Client: How does a binder cover a greasy patch that has charges along its border? That is the problem on this ArsR family transcriptional regulator from Burkholderiales, where a mostly helical site offers leucines, alanines and a methionine alongside glutamate, arginine and lysine.

The target sequence is: MPLLRVLEVLANAQRLEILRKLKTPGSFPPQDEGDPLVDGVCVSSIQEGQGLAFSTTSKYLADLASVGLVTVKRAGRWSYYRRDERAIAALAKRMAREL

The starting minibinder, 89 residues long, is: MSSEKYSKKAIEELKETAEKLFNEKAKEIIKELKKKGKPEKAEKEIKEYAKILLEVLIELFPELAEEFEKMLKKLLDEVLKEVKKKLKS

Predicted starting complex, target first:
């Protein structure tokens, strides 16, 4: 994913805050199913933690996923998100690499 | 890559990408506010965007925080001078 697109997606205060909070998935409000450390954080817990509408939260998470900053795991009716540390590190390594 | 975090070329490419994005967004902000008849809000919105973009750059590349702070401060000052001229501030 081009760096410009990654920056465009992240340059929104709420999307950036979601990405930052996903560093500590256990800090989100409790979720009915799934372990935030093992499975990821469900959309409803992210919604509650951010104080956003469900549709807005889902859209922001999809935007973050579209540029490779988060991954989604779907189980039944639940979608679980986690920060993609490997992809973020790969972005930094690509920028640090010599030609 | 672990021996050097970022080459001079990589730092310049990052700065150029961020500058391009900022300049494009500033133009969009001005265009949209003119459509709404509120061009006087451009300075505030451009400042807010610069702040968010800086936070993003630091989130992704924390070792370059000082480079990005210097770059965006200078770029913001330059863009706001041009905005004020065009809007007869």
């Amino acid at each position: 994913m081009p760096l410009l697109r990654v920056l465009e997606v992240l340059a929104n205060a709420q999307r950036l805050e979601i990405l930052r909070k996903l560093k500590t998935p256990g800090s989100f409000p409790p979720q009915d199913e799934g372990d935030p450390l093992v499975d990821g954080v469900c959309v409803s817990s992210i919604q509650e933690g951010q104080g956003l509408a469900f549709s807005t939260t889902s859209k922001y998470l999809a935007d973050l996923a579209s540029v490779g900053l988060v991954t989604v795991k779907r189980a039944g009716r639940w979608s679980y998100y986690r920060r993609d540390e490997r992809a973020i590190a790969a972005l930094a390594k690509r920028m640090a690499r010599e030609l | 890559m672990s021996s050097e975090k970022y080459s001079k070329k990589a730092i310049e490419e990052l700065k150029e990408t961020a500058e391009k994005l900022f300049n494009e967004k500033a133009k969009e902000i001005i265009k949209e506010l003119k459509k709404k008849g509120k061009p006087e809000k451009a300075e505030k919105e451009i400042k807010e965007y610069a702040k968010i973009l800086l936070e993003v750059l630091i989130e992704l590349f924390p070792e370059l925080a000082e480079e990005f702070e210097k770059m965006l401060k200078k770029l913001l000052d330059e863009v706001l001078k041009e905005v004020k001229k065009k809007l007869k501030s």

Consultant: It has to match the shape of the nonpolar surface while giving the charges water or suitable partners. Everything I say about structures and binding outcomes comes from computed predictions, with nothing measured.

Client: Take K5Y/S7R, in the loop near the binder's N-terminus. How does that variant fare?

Consultant: It is expected to hurt. Binder K5 and S7 only graze target A96, and neither replacement holds a steady contact. Nearby, binder Y6 trades target A96 for L99 and binder A10 gains target M95, while binder V56 loses target A11. The effects of the two mutations can't be separated. The starting design remains the current lead.

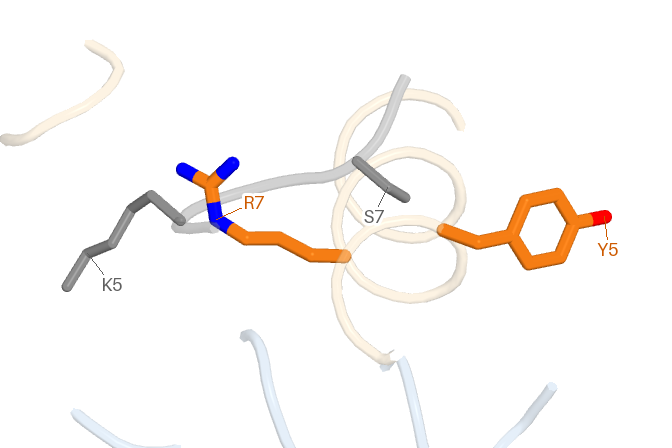
Binder mutations K5Y/S7R, with old side chains gray and new ones orange; target residues, blue in these close-ups, are too distant to appear here. Throughout, dashed lines are the polar contacts of just the one model drawn; the description keeps to bonds found in a majority of the models.

Client: What about T17S, in the binder's first helix?

Consultant: The calculation disfavors it. Threonine rests against target L3 and L4, whereas serine only brushes those leucines and L7. Binder L14 also loses target M95. Serine keeps the hydroxyl but lacks the methyl group, so that small piece of nonpolar surface probably matters.

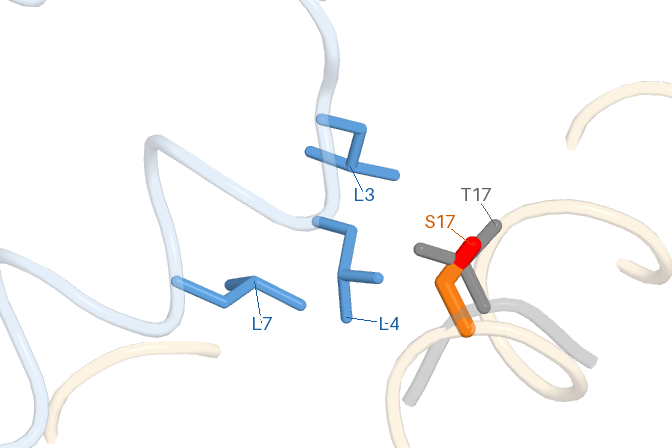
Binder T17S beside target L3, L4 and L7.

Client: And L21I, a turn further along?

Consultant: That is expected to hurt badly. Binder L21 lies against target L4, L7 and E8. Isoleucine keeps the leucines but loses E8, and binder V56 comes away from target A11. The two side chains are the same size, so the likely issue is shape: isoleucine branches next to the backbone and carries less bulk at its tip.

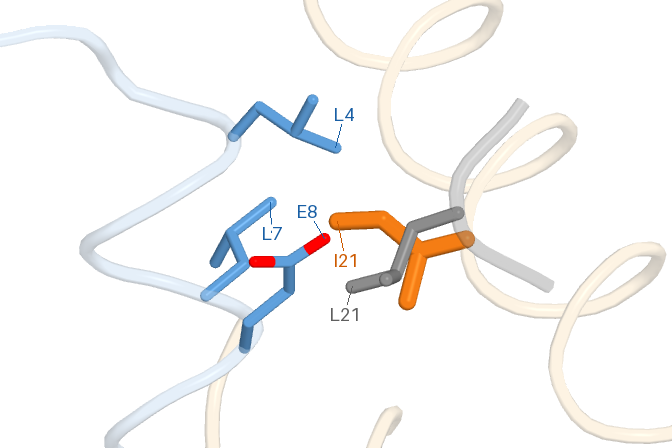
Binder L21I with target L4, L7 and E8.

Client: Back at binder position 17, what does T17F do?

Consultant: It is strongly disfavored. Threonine fits against target L3 and L4, but with phenylalanine the binder can't be placed reliably, so I can't describe new contacts. A reasonable inference is that the ring needs more room than this spot offers.

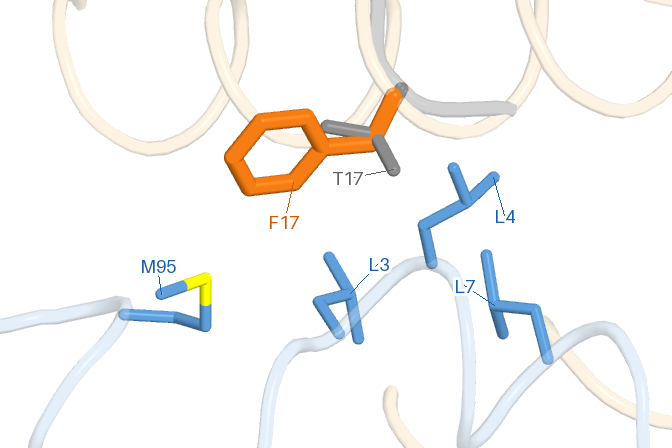
Binder T17F laid onto the earlier design's pose, with target L3, L4, L7 and M95.

Client: How about T17I/L75A, in the first and third helices?

Consultant: The pair is expected to hurt. Isoleucine meets target L3 and L4 just as threonine does, and binder position 75 has no lasting target contact either way. The contacts don't explain the result. Losing the threonine hydroxyl could matter, or the smaller alanine could loosen the binder's own fold.

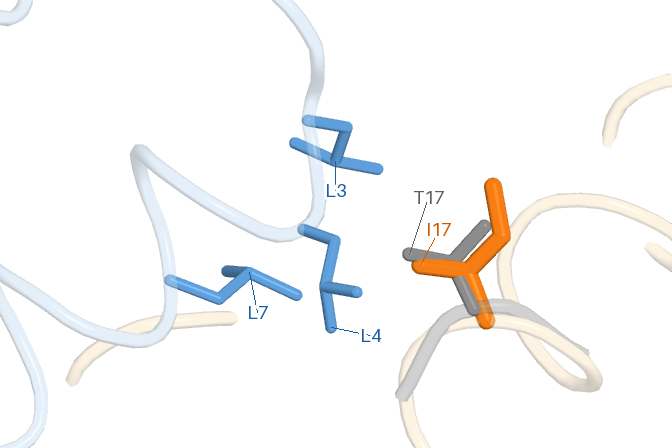
Binder T17I near target L3, L4 and L7.

Client: In the second helix, what happens with L57M/L60I?

Consultant: The calculation disfavors this variant heavily. Yet binder position 57 still touches target L7, and position 60 keeps target L10 while adding L91. Methionine's flexibility or isoleucine's branching might spoil the fit, but the contacts show no clear cause. Touching more of the target doesn't guarantee a better prediction.

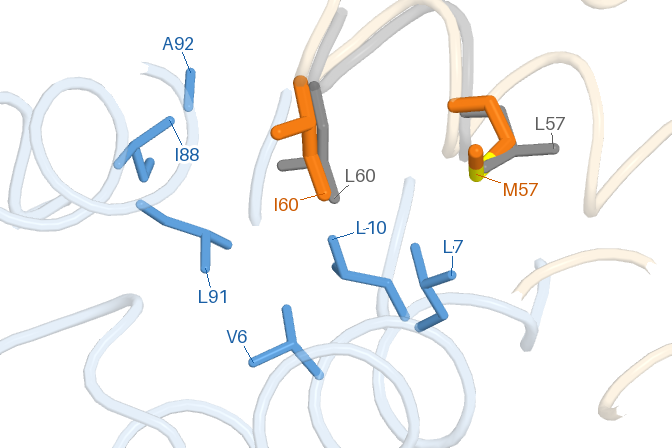
Binder L57M/L60I among target V6, L7, L10, I88, L91 and A92.

Client: And V56I, in the same helix?

Consultant: It is expected to hurt a great deal. Valine nestles against target L10, A11 and L16, while the isoleucine variant has no trustworthy bound arrangement. Only one carbon is added, which suggests that the helices approach too closely here to accept more bulk.

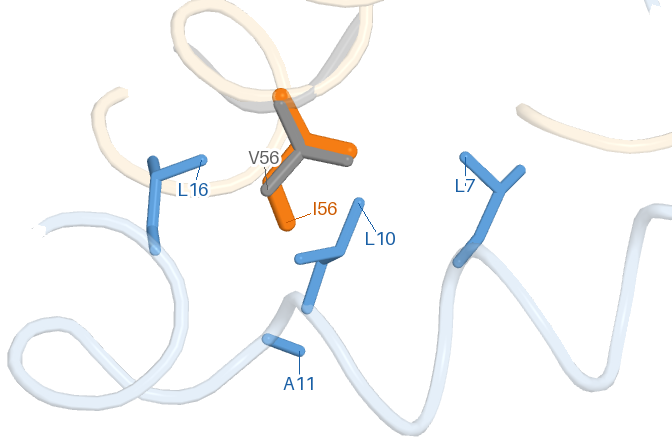
Binder V56I with target L7, L10, A11 and L16.

Client: What is the prediction for K9L/L21R, both in the first helix?

Consultant: It is disfavored. Binder position 9 skims target L99 before and after. Arginine at 21 keeps leucine's contacts with target L4, L7 and E8, and binder L53 gains target L7. No salt bridge to E8 appears, so the cost may come from putting a charge beside leucines, though K9L could contribute.

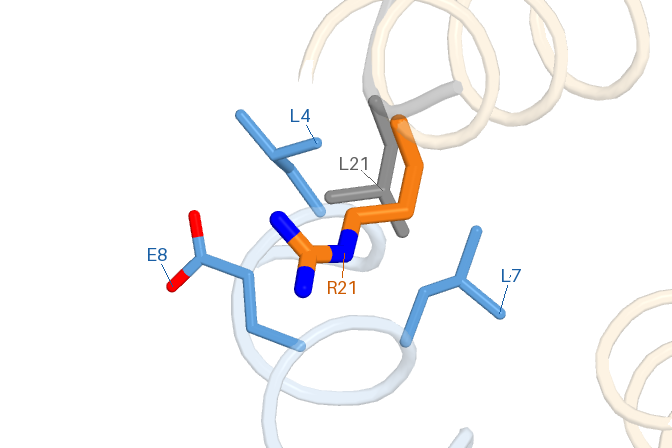
Binder L21R next to target L4, L7 and E8.

Client: What about E24R/V56A, in the first and second helices?

Consultant: This variant is expected to help, and it becomes the current lead. Binder E24 sits near target E8, negative against negative, and arginine turns that repulsion into a salt bridge. Alanine at 56 keeps target L10 and A11 but gives up L16, while binder L53 gains target A11 and binder E59 gains target L10. The smaller side chain may let the helix settle closer. Both explanations are plausible, but neither mutation is tested alone.

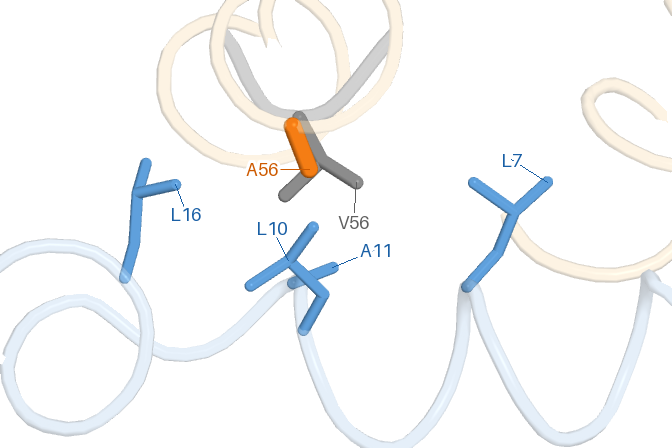
Binder V56A facing target L7, L10, A11 and L16.

Client: With those carried forward, how does S7T/E55D do?

Consultant: The calculation is essentially indifferent. In the binder's opening loop, S7 has no steady partner, whereas threonine touches target L99 and hydrogen-bonds to its backbone. In the second helix, E55 lies against target R20 and forms a salt bridge with it, while the shorter aspartate merely grazes target L16. Binder E59 also loses target L10. Gain and loss may cancel, and neither mutation is kept.

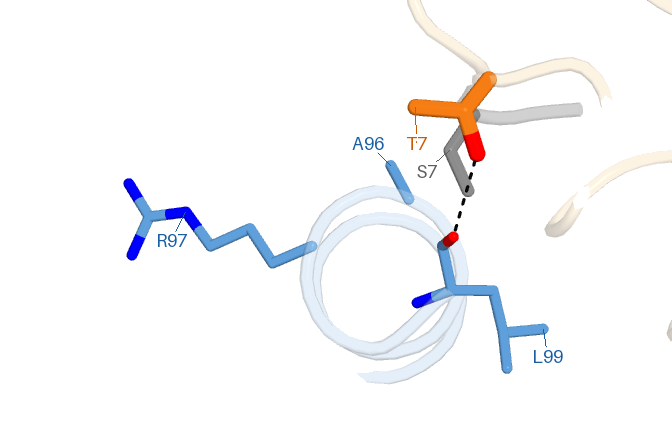
Binder S7T near target A96, R97 and L99.

Client: And F61L, in the loop after the second helix?

Consultant: That is expected to hurt. In the current lead, the phenylalanine spans target L3, L91, A92 and M95, and leucine retains only A92. Binder A10 picks up target M95, apparently without making up the difference. The broad ring seems suited to bridging the target's N-terminal and C-terminal helices.

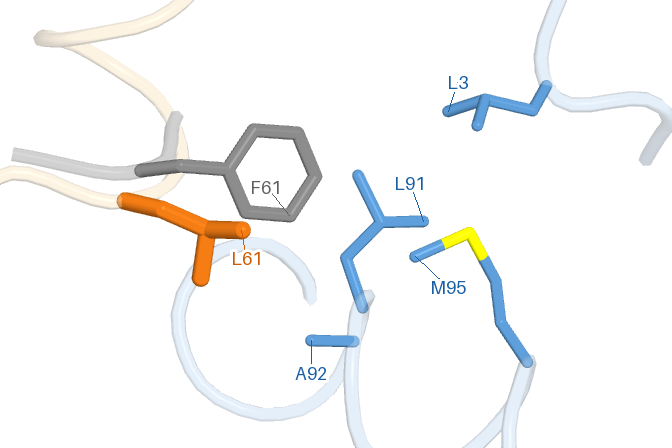
Binder F61L with target L3, L91, A92 and M95.

Client: What does A10L do, early in the binder's first helix?

Consultant: It is expected to make little difference, so it isn't kept. Alanine just reaches target M95 and A96, while leucine sits firmly against target A92, M95 and L99. However, binder F61 loses target M95 and binder E59 loses target L10. The new packing may simply replace some of the old.

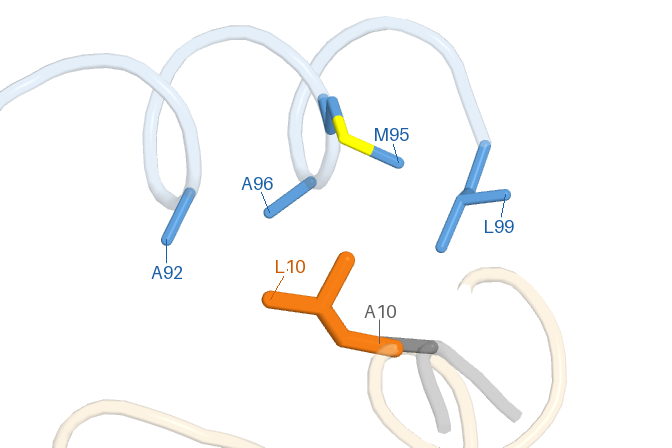
Binder A10L beside target A92, M95, A96 and L99.

Client: How about L14I, one turn along?

Consultant: The calculation favors it, and it joins E24R/V56A in the current lead. Both side chains contact target L3 and M95, and the only other change is that binder F61 loses target L91, so the contacts don't account for the gain. Isoleucine may fit the same space more neatly. The identical swap is strongly disfavored at binder position 21, which shows how much the surroundings matter.

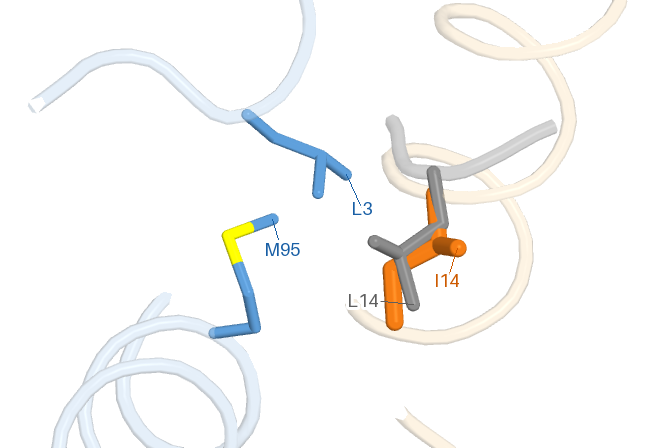
Binder L14I against target L3 and M95.

Client: What happens with L60K, at the end of the second helix?

Consultant: It is expected to hurt severely. Leucine lies against target L10 and L91, and the lysine variant yields no dependable placement on the target. Burying a charge among those leucines would mean stripping away its water, which is the likely penalty.

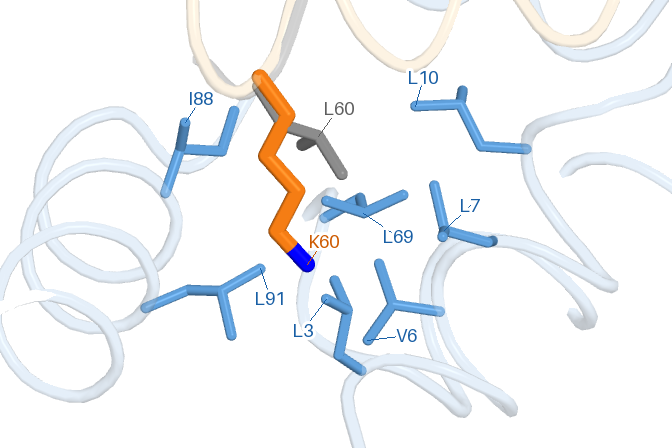
Binder L60K laid onto the earlier design's pose, with target L3, V6, L7, L10, L69, I88 and L91.

Client: And L33G, in the first helix?

Consultant: It comes out about even and is not adopted. Neither leucine nor glycine holds a contact with the target, although binder E55 loses its packing against target R20. Glycine generally destabilizes helices, but no clear cost shows in this prediction.

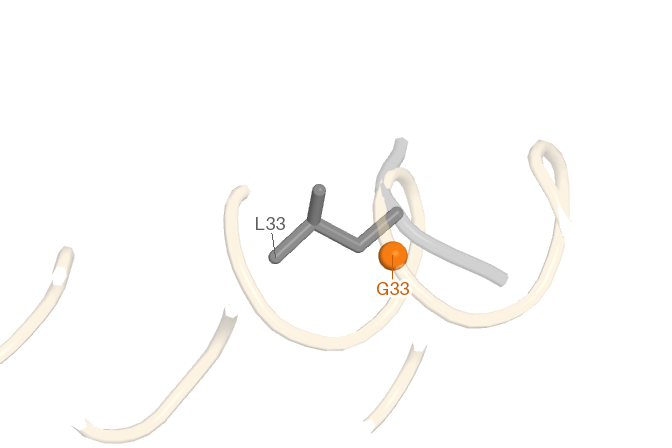
Binder L33G, with no target residue near enough to be drawn.

Client: What about K9L/F61M?

Consultant: That combination is disfavored. Binder position 9 rests on target L99 as either lysine or leucine. At 61, methionine keeps target A92 but loses L3 and M95, while binder T17 gains target L7. The resemblance to F61L points toward the missing ring, though K9L is never tested by itself.

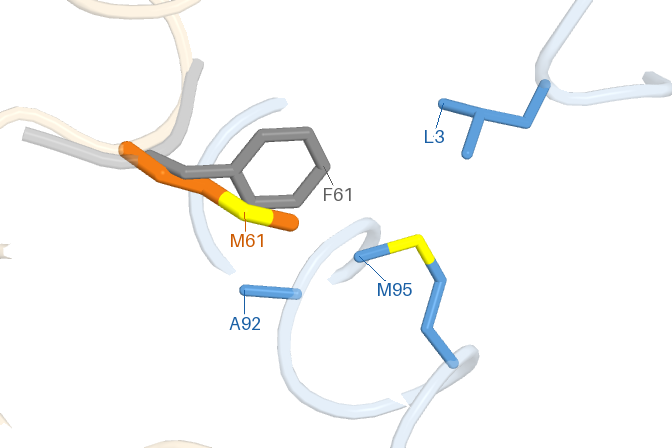
Binder F61M with target L3, A92 and M95.

Client: How does E55D fare alone?

Consultant: It is neither favored nor disfavored, and glutamate stays. This time aspartate preserves both the packing and the salt bridge with target R20. The earlier variant containing E55D loses that bridge and also comes out level, so the exact length of this side chain seems unimportant.

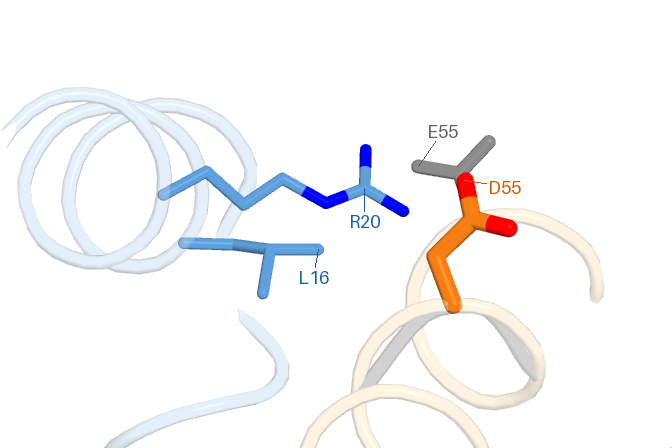
Binder E55D near target L16 and R20.

Client: And S3A/A10G, in the opening loop and first helix?

Consultant: No real change is expected, and the current lead stands. Binder position 3 has no stable target contact in either form. At binder position 10, alanine brushes target M95 and A96, and glycine only M95. Binder Y6 gains target M95 and binder F61 gains target L91, so neighbors may compensate.

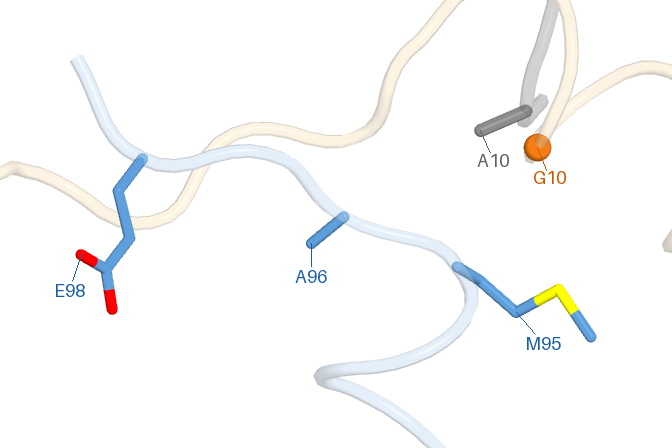
Binder A10G beside target M95, A96 and E98.

Client: What does L60I do by itself?

Consultant: It is expected to be roughly neutral, so leucine stays. Both side chains contact target L10 and L91, consistent with a position that needs nonpolar bulk but tolerates some change of shape. This casts suspicion on L57M in the earlier pair, although the lead has changed in between and the comparison is indirect.

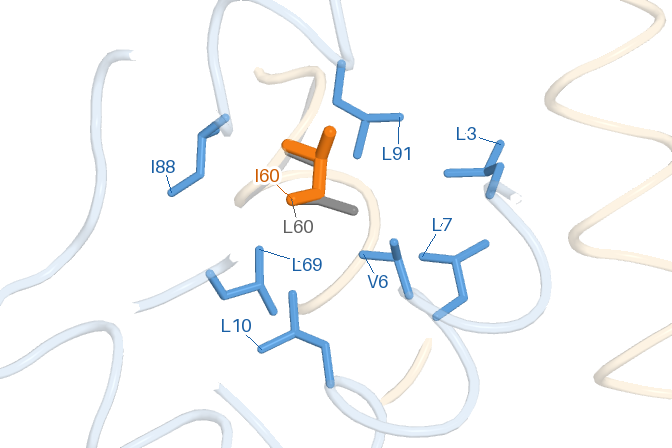
Binder L60I among target L3, V6, L7, L10, L69, I88 and L91.

Client: Which design comes out best overall?

Consultant: The one carrying L14I/E24R/V56A. The calculation favors it strongly over the start, and its interface is predicted with confidence.

Its sequence is: MSSEKYSKKAIEEIKETAEKLFNRKAKEIIKELKKKGKPEKAEKEIKEYAKILLEALIELFPELAEEFEKMLKKLLDEVLKEVKKKLKS

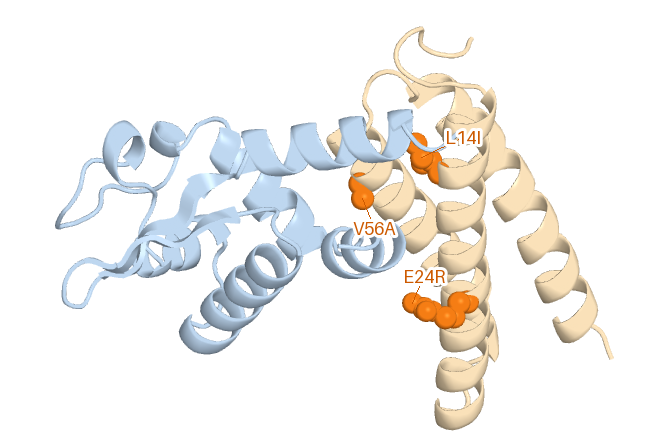
The whole final complex, with the target pale blue, the binder pale orange and the side chains of L14I/E24R/V56A as orange spheres.

Client: So what does this target want from a binder?

Consultant: The predictions favor a closely fitted nonpolar center. On the binder's first helix, that means isoleucine at 14 against target L3 and M95, threonine at 17 against target L3 and L4, and leucine at 21 across target L4, L7 and E8. On the second, it means a small residue at 56 against target L10 and A11, leucine at 57 on target L7, and leucine or isoleucine at 60 on target L10 and L91. Just beyond, phenylalanine at 61 reaches target L3, A92 and M95. Binder Y49, I52 and L53 also gather around target A11, but no variant tests them.

At the border, the favored design pairs opposite charges. Binder R24 meets target E8, a change favored in company with alanine at 56. Either acidic residue at 55 can meet target R20, and the untested binder E59 bridges to target R20, K23 and R83.

The predictions argue against extra bulk at binder positions 17 and 56, serine at 17, isoleucine at 21, lysine at 60 and removal of the ring at 61. Added contacts from binder positions 7 and 10 bring no clear predicted gain, so the fit of the center and the matching of nearby charges deserve attention first.